# Fitting a minibinder to a glutaredoxin's helix and loop

The surface this binder covers is a mixed one: a target helix carrying charged and polar side chains, and beside it a hydrophobic patch edged with acidic residues. The target is a glutaredoxin family protein from Solirubrobacterales, and the binder is an 83-residue miniprotein. Every structure and outcome here is a prediction from modelled complexes, and none is measured.

Target: MTSVVTLYGRHGCHLCEEAKTALLEICRRGARFELEEVDIEGDEQLQRTMLELIPVIDVNGRRVCELIFDMDAVLAGLDTVSA

Starting binder: SAPFSYSLEELRYRRDRLESIIEKLIERADAEGPGGKYRRMREKRAEFYEILANMRRALAAGRRDEAQEFLRELVRRLRKALS

Predicted starting complex, target first:
Amino acid sequence: MTSVVTLYGRHGCHLCEEAKTALLEICRRGARFELEEVDIEGDEQLQRTMLELIPVIDVNGRRVCELIFDMDAVLAGLDTVSA
Amino acid sequence: SAPFSYSLEELRYRRDRLESIIEKLIERADAEGPGGKYRRMREKRAEFYEILANMRRALAAGRRDEAQEFLRELVRRLRKALS
């Protein structure tokens, strides 16, 4: 079973770009997951939910990061599935 | 500007989330010592807590528009401190 990491962001969000780079590096170092990117622009409900908090990262549908990339939180979310 | 007018309940939720995030970032800045990645969070902690307190007072008074203005200012300053 392959985990899914979802990155919610929008165009022009520098913190979102940094989070994506960090996620790709974790993947390059051997973490196994698919990266799903969701642009919240044009989606009123997503903006209502998370505009002030992007980048938002879910691992398999569970929120692990808001605003700041936290590698330990992402890795812990991935480990939960591997059990 | 935000495309939405948030309810008081939505504003309380965002205040709680951002306060928790700010507290964690200040803890990280304290642990890093001077010159760390989150140093501006430590340097500006009084500013962040003042805005949070103002937002809390506006919410307690039911002054929704004022509370939403403090939310916008808080997010702006937080993102600048992290950039």
């Amino acid at each position: 079973m392959t985990s899914v990491v979802t990155l919610y962001g929008r165009h022009g969000c520098h913190l979102c770009e940094e989070a994506k780079t960090a996620l790709l590096e974790i993947c390059r170092r051997g973490a196994r997951f698919e990266l799903e990117e969701v642009d919240i622009e044009g989606d009123e409900q997503l903006q209502r939910t998370m505009l002030e908090l992007i980048p938002v990262i879910d691992v398999n549908g569970r929120r692990v990061c808001e605003l700041i990339f936290d590698m330990d939180a992402v890795l812990a979310g991935l480990d939960t599935v591997s059990a | 500007s935000a495309p939405f007018s948030y309810s008081l309940e939505e504003l309380r939720y965002r205040r709680d989330r951002l306060e928790s995030i700010i507290e964690k970032l200040i803890e990280r800045a304290d642990a890093e010592g001077p010159g760390g990645k989150y140093r501006r969070m430590r340097e500006k902690r009084a500013e962040f807590y003042e805005i949070l307190a103002n937002m809390r007072r506006a919410l307690a008074a039911g002054r929704r528009d004022e509370a939403q203005e403090f939310l916008r200012e808080l997010v702006r300053r937080l993102r600048k401190a992290l950039s």

The binder's N-terminal loop lies against target Glu44, Gln47, Arg48 and Glu52. Its first and third helices reach across to target Leu15, Leu53, Leu67 and Ile68. Each mutant is made from, and compared with, the incumbent, meaning the best design so far. Mutations are always in the binder.

## The rim and the hydrophobic core

Binder Phe4 rests on target Glu44, Gln47 and Arg48, Arg28 forms a salt bridge with target Asp70, and Arg79 hydrogen-bonds to the backbone of target Glu52 and Ile54. Is Phe4Tyr/Arg28Tyr/Arg79Ala favourable for binding?

Result: Strongly unfavourable in the prediction, which finds no reliable placement for the binder. Removing both arginines probably costs polar anchors, but the mutations cannot be judged separately.

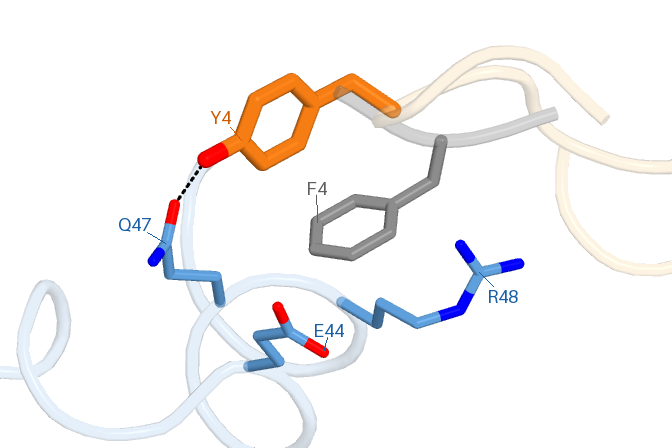
Phe4Tyr beside target Glu44, Gln47 and Arg48, with the old side chain gray, the new one orange and target residues blue. These views use one predicted model apiece and draw its polar contacts as dashes; the discussion ignores those that don't recur across predictions.

Leu78, in the binder's third helix, leans on target Leu67. Is Leu78Val bad news?

Result: Yes, predicted binding falls. Valine only grazes Leu67, so the shorter side chain probably leaves looser packing, although binder Arg79 gains a hydrogen bond to the backbone of target Leu51.

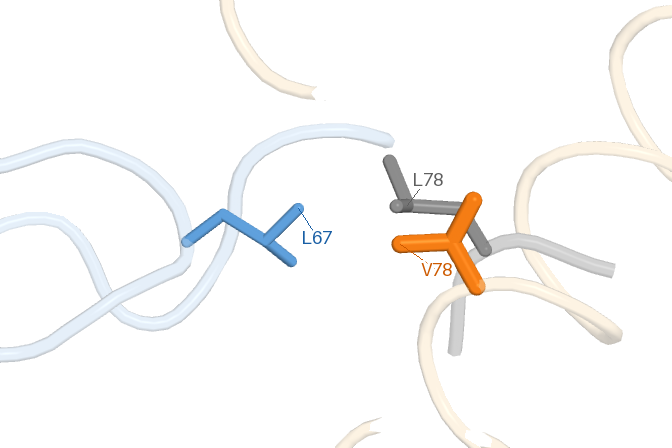
Leu78Val beside target Leu67.

Leu18, in the first helix, sits against target Leu53. Would Leu18Gln be a gain or a loss?

Result: A large predicted loss. Glutamine just brushes target Glu52 and Leu53, while binder Arg14 loses its salt bridge to Glu52 and Arg79 its hydrogen bond there. A polar amide seems a poor partner for this leucine.

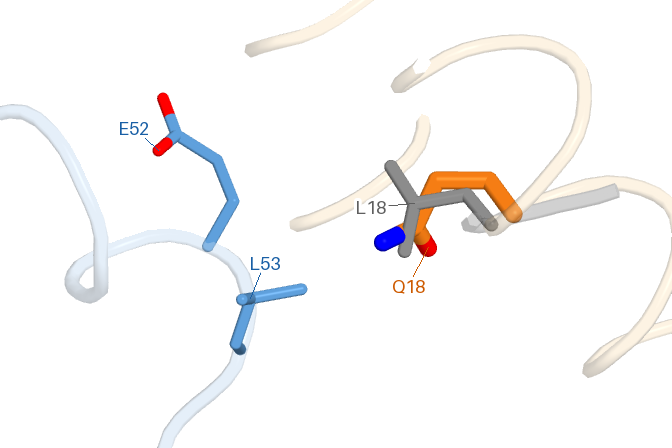
Leu18Gln with target Glu52 and Leu53.

## The N-terminal loop and the helix faces

Binder Ser5 skims target Arg48, Tyr6 lies against target Arg48 and Glu52 and hydrogen-bonds to the latter, and Leu78 meets target Leu67. Is Ser5Arg/Tyr6Leu/Leu78Tyr favourable or unfavourable?

Result: Very unfavourable, with no trustworthy complex predicted. Leucine cannot make the tyrosine's hydrogen bond, and a ring at 78 may crowd the core.

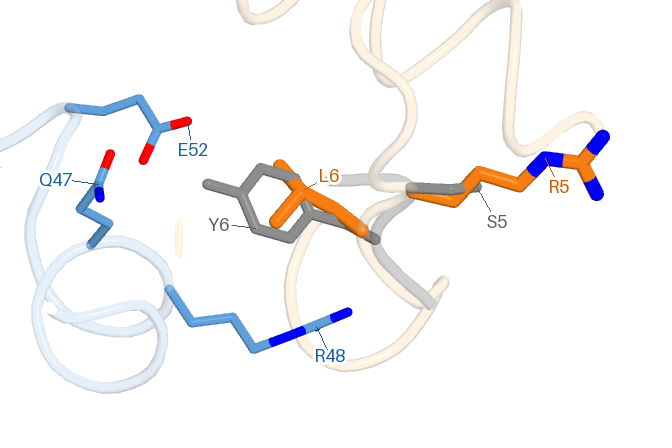
Tyr6Leu and Ser5Arg, laid onto the earlier design's pose, with target Gln47, Arg48 and Glu52.

Is Ser5Arg alone, replacing that faint contact with target Arg48, bad news?

Result: Neither good nor bad in the model. Arginine also just skims Arg48. This suggests that the previous mutant's trouble involves position 6 or 78.

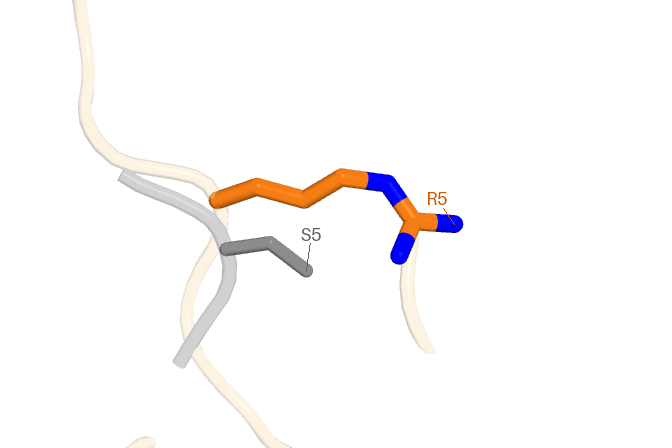
Ser5Arg, with no target residue near enough to draw.

Binder Ala2 has no consistent contact, Leu25 rests on target Ile68, and Leu78 on target Leu67. Would Ala2Ser/Leu25Ile/Leu78Val be a gain or a loss?

Result: A predicted gain, and all three mutations enter the incumbent. Ser2 brushes target Leu51 and Glu52, Ile25 holds the Ile68 contact, and Val78 grazes Leu67. Since Leu78Val hurts alone, the benefit presumably comes from the other mutations or the combination.

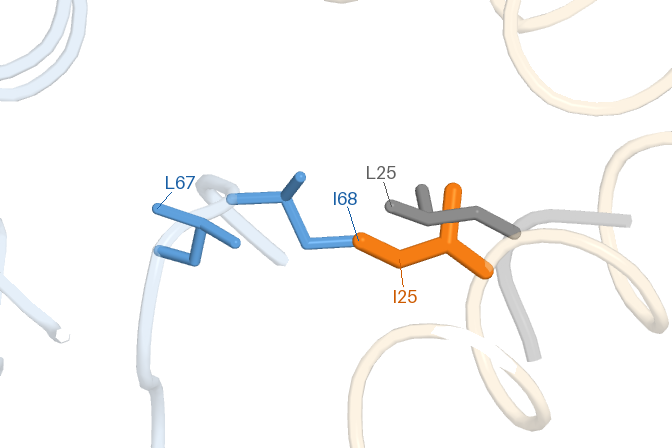
Leu25Ile with target Leu67 and Ile68.

Binder Pro3 lightly touches target Gln47 and Leu51, Glu10 pairs with target Arg48, and Ile21 nestles against target Glu66 and Leu67. Is Pro3Arg/Glu10Asp/Ile21Leu favourable?

Result: It is predicted to be highly unfavourable. Arg3 and Asp10 make no lasting contact, and Leu21 keeps only Glu66. Aspartate may be too short to reach Arg48, though the blame cannot be apportioned.

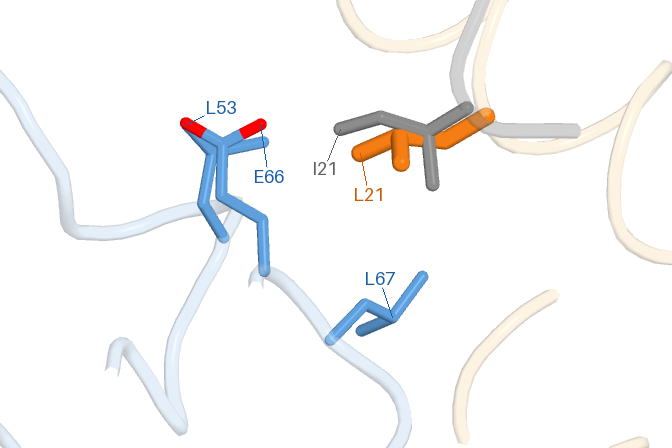
Ile21Leu with target Leu53, Glu66 and Leu67.

Binder Ser2 brushes target Leu51 and Glu52, Glu10 bridges to target Arg48, and Leu82 fits against target Leu15, Leu67 and Ile68. Is Ser2His/Glu10Tyr/Leu82Trp bad news?

Result: Yes, very bad for modelled binding. The binder shifts, Tyr10 makes no salt bridge, Trp82 misses Leu67, and His2 finds no partner. New salt bridges form elsewhere, but binder Phe4 and Tyr6 lose packing. Added bulk and the missing charge are both plausible causes.

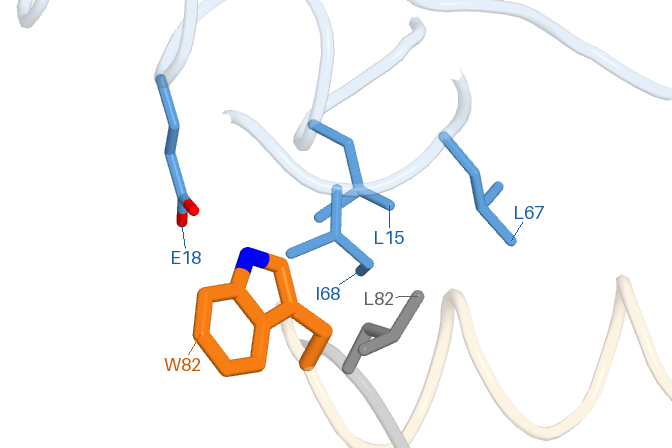
Leu82Trp with target Leu15, Glu18, Leu67 and Ile68.

## Around Leu67, Ile68 and Asp70

Binder Ile21 contacts target Glu66 and Leu67. Would Ile21Arg be a gain or a loss?

Result: A heavy loss is predicted. Arginine reaches target Ile68, hydrogen-bonds to the Phe69 backbone and pairs with Asp70. However, the binder moves, breaking its Tyr6 hydrogen bond and Glu10 salt bridge. The attractive new contacts appear to come at the expense of the overall fit.

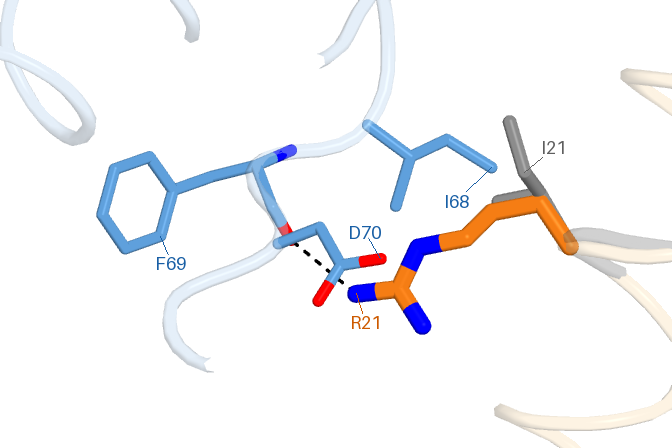
Ile21Arg with target Ile68, Phe69 and Asp70, the old binder laid onto the new pose.

Binder Lys24 has no regular partner and Ser83 grazes target His14. Arg79 lies against target Leu15 and Ile54 and hydrogen-bonds to the backbone of Leu51, Glu52 and Ile54. Is Lys24Arg/Arg79Leu/Ser83Arg favourable?

Result: Sharply unfavourable, as the model cannot settle on a placement. Arg79Leu is the natural suspect, because a leucine side chain cannot donate hydrogen bonds, but it is not tested alone.

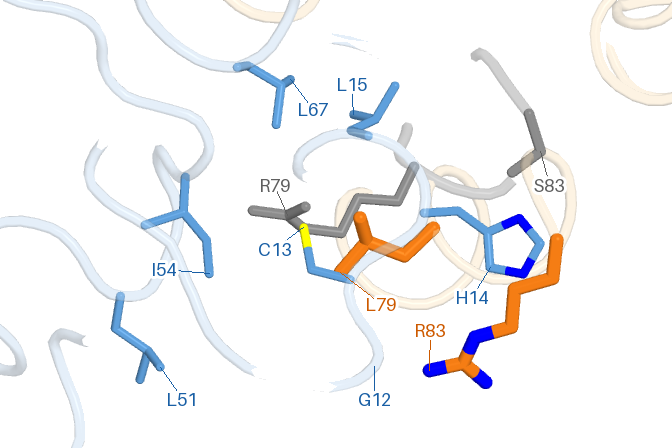
Arg79Leu and Ser83Arg with target residues including His14, Leu15, Leu51 and Ile54.

Binder Ile25 rests on target Ile68. Is Ile25Leu, which restores the starting residue, bad news?

Result: Yes, predicted binding drops steeply, which shows that Ile25 matters in this incumbent. Leucine still meets Ile68, so the contacts do not explain the drop. Isoleucine's branching may simply fit better.

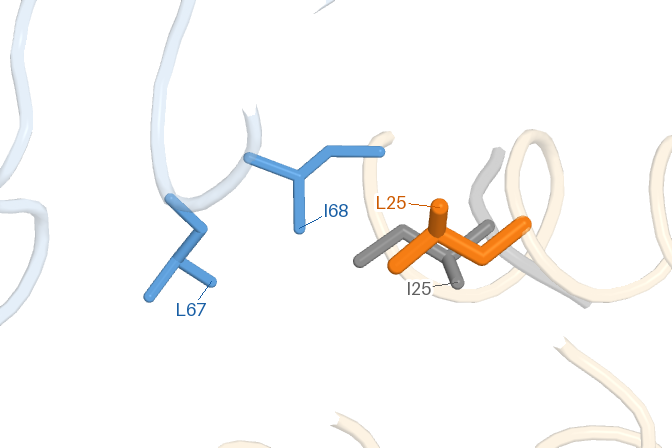
Ile25Leu with target Leu67 and Ile68.

Back in the loop, binder Ser5 still skims target Arg48. Would Ser5Arg be a gain or a loss in this incumbent?

Result: A computed gain, and it is kept. The backbone of Arg5 hydrogen-bonds to Arg48, and binder Arg79 picks up target Leu67. The same mutation is neutral in the starting design, so the benefit may reflect how the loop sits in this background.

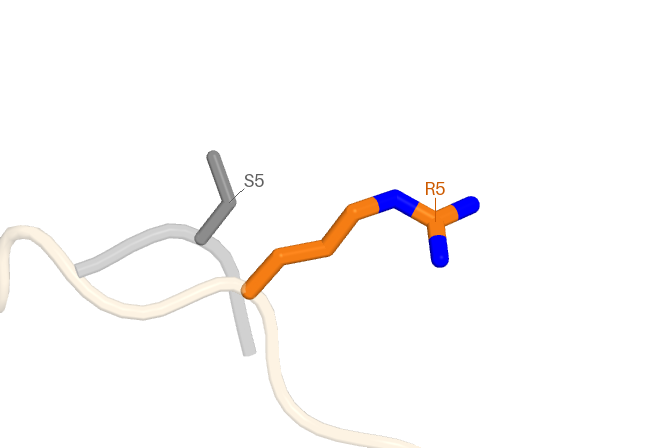
Ser5Arg, with no target residue within drawing range.

Binder Arg28 lies against target Asp70 and forms a salt bridge with it. Is Arg28Lys favourable or unfavourable?

Result: Neither; it looks neutral in the prediction, and Arg28 stays. Lysine preserves the bridge and also meets target Ile68, suggesting that either positive side chain serves.

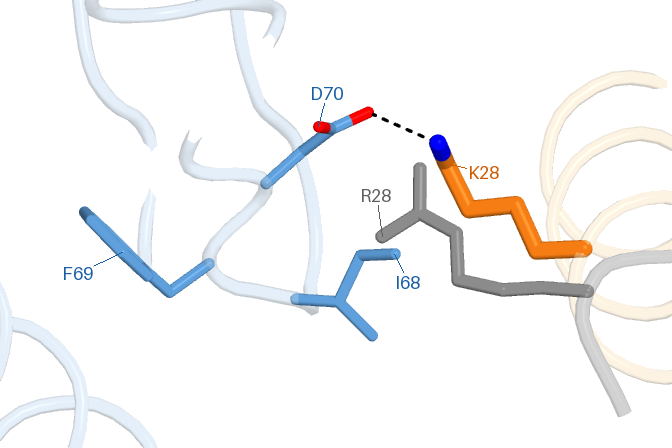
Arg28Lys with target Ile68, Phe69 and Asp70.

## Along the helix from Gln47 to Leu53

Binder Ser1 brushes target Leu51, Arg17 covers target Leu53 while pairing with Glu66, and Lys24 has no stable contact. Is Ser1Gly/Arg17Tyr/Lys24Gln bad news?

Result: Yes, predicted binding is far worse, with no dependable complex. Losing the charge that faces Glu66 is a likely contributor, though it is not isolated.

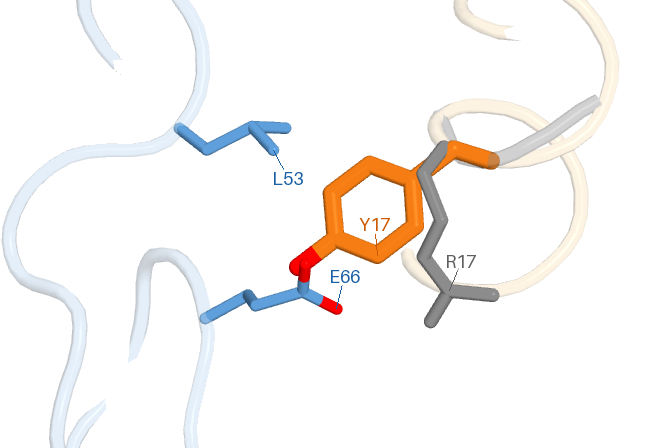
Arg17Tyr, laid onto the earlier design's pose, with target Leu53 and Glu66.

Binder Arg14 hydrogen-bonds to the backbone of target Arg48 and forms a salt bridge with Glu52. Would Arg14Lys be a gain or a loss?

Result: A predicted gain, and this mutant becomes the incumbent. Lysine keeps both interactions, adds a hydrogen bond to the target's Thr49 backbone and lies against Glu52. Its compact charged tip may suit this spot better, even though binder Arg79 loses some packing.

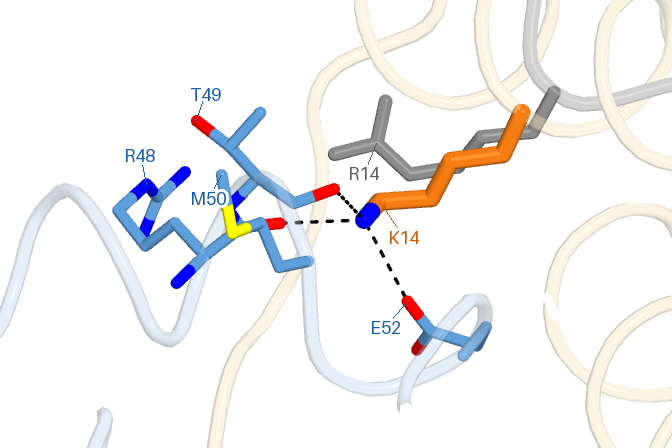
Arg14Lys with target Arg48, Thr49, Met50 and Glu52.

Binder Pro3 makes glancing contact with target Gln47 and Leu51. Is Pro3Gln favourable or unfavourable?

Result: Neither, by the model's reckoning, so Pro3 stays. Glutamine holds no persistent contact, which suggests that the proline's light touch contributes little.

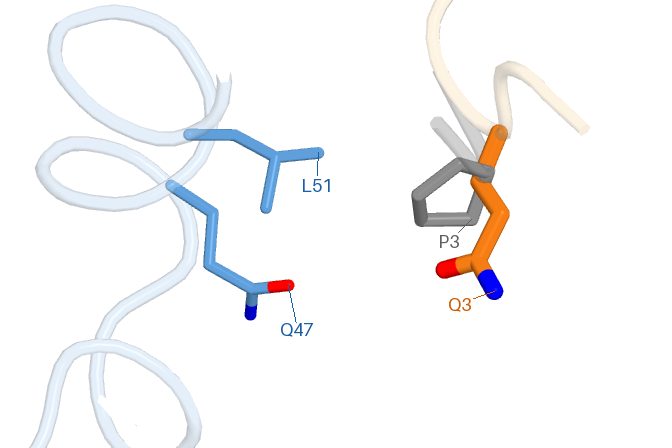
Pro3Gln with target Gln47 and Leu51.

Binder Tyr6 lies against target Arg48 and Glu52, hydrogen-bonding to the latter. Leu71 also meets Glu52, and Leu82 covers target Leu15, Leu67 and Ile68. Is Tyr6Arg/Leu71Ala/Leu82Ala bad news?

Result: Yes, it is a large predicted setback. Arg6 pairs with Glu52, but Ala71 loses contact, Ala82 keeps only Leu15, and binder Lys14 loses its hydrogen bonds to the target backbone. The new salt bridge apparently cannot offset so much lost contact.

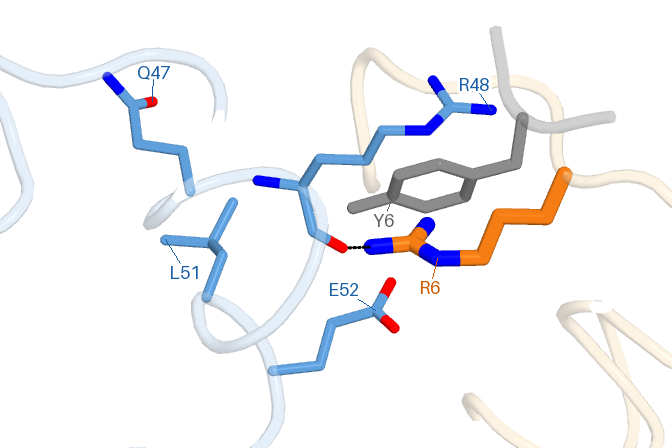
Tyr6Arg with target Gln47, Arg48, Leu51 and Glu52.

## What this surface wants

The best design carries Ala2Ser/Ser5Arg/Arg14Lys/Leu25Ile/Leu78Val. It is predicted to bind far better than the start, with a confidently modelled interface.

Final binder: SSPFRYSLEELRYKRDRLESIIEKIIERADAEGPGGKYRRMREKRAEFYEILANMRRALAAGRRDEAQEFLRELVRRVRKALS

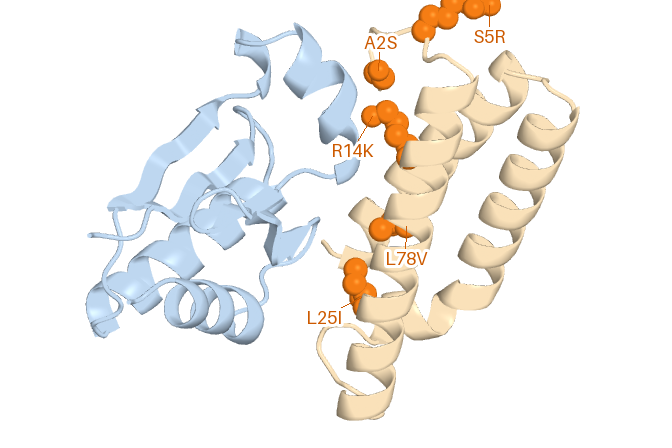
The final complex, target pale blue and binder pale orange, with side chains that differ from the start as orange spheres.

The predictions favour a core of mid-sized hydrophobic side chains: binder Leu18 on target Leu53, Ile21 on Leu67, Ile25 on Ile68, and Leu82 across Leu15, Leu67 and Ile68. Single mutations support positions 18, 21 and 25, and at 25 even leucine is a poor substitute. Val78 is carried along without evidence that it helps.

Around that core, they favour complementary charges: binder Glu10 facing target Arg48, lysine at 14 facing Glu52, Arg17 facing Glu66, and arginine or lysine at 28 facing Asp70. Binder Phe4 and Tyr6 cover the target helix, Leu71 and Val75 flank target Glu52, and Arg79 grips the target backbone. The case for positions 4, 6, 10, 17, 71, 79 and 82 rests on contacts and combined mutations, so it is less certain. Arg5 helps in only one of the backgrounds where it is tried alone.

The models argue against polar or charged residues at 18 and 21, against stripping out the anchoring arginines, and against new salt bridges that come with lost packing or a displaced binder.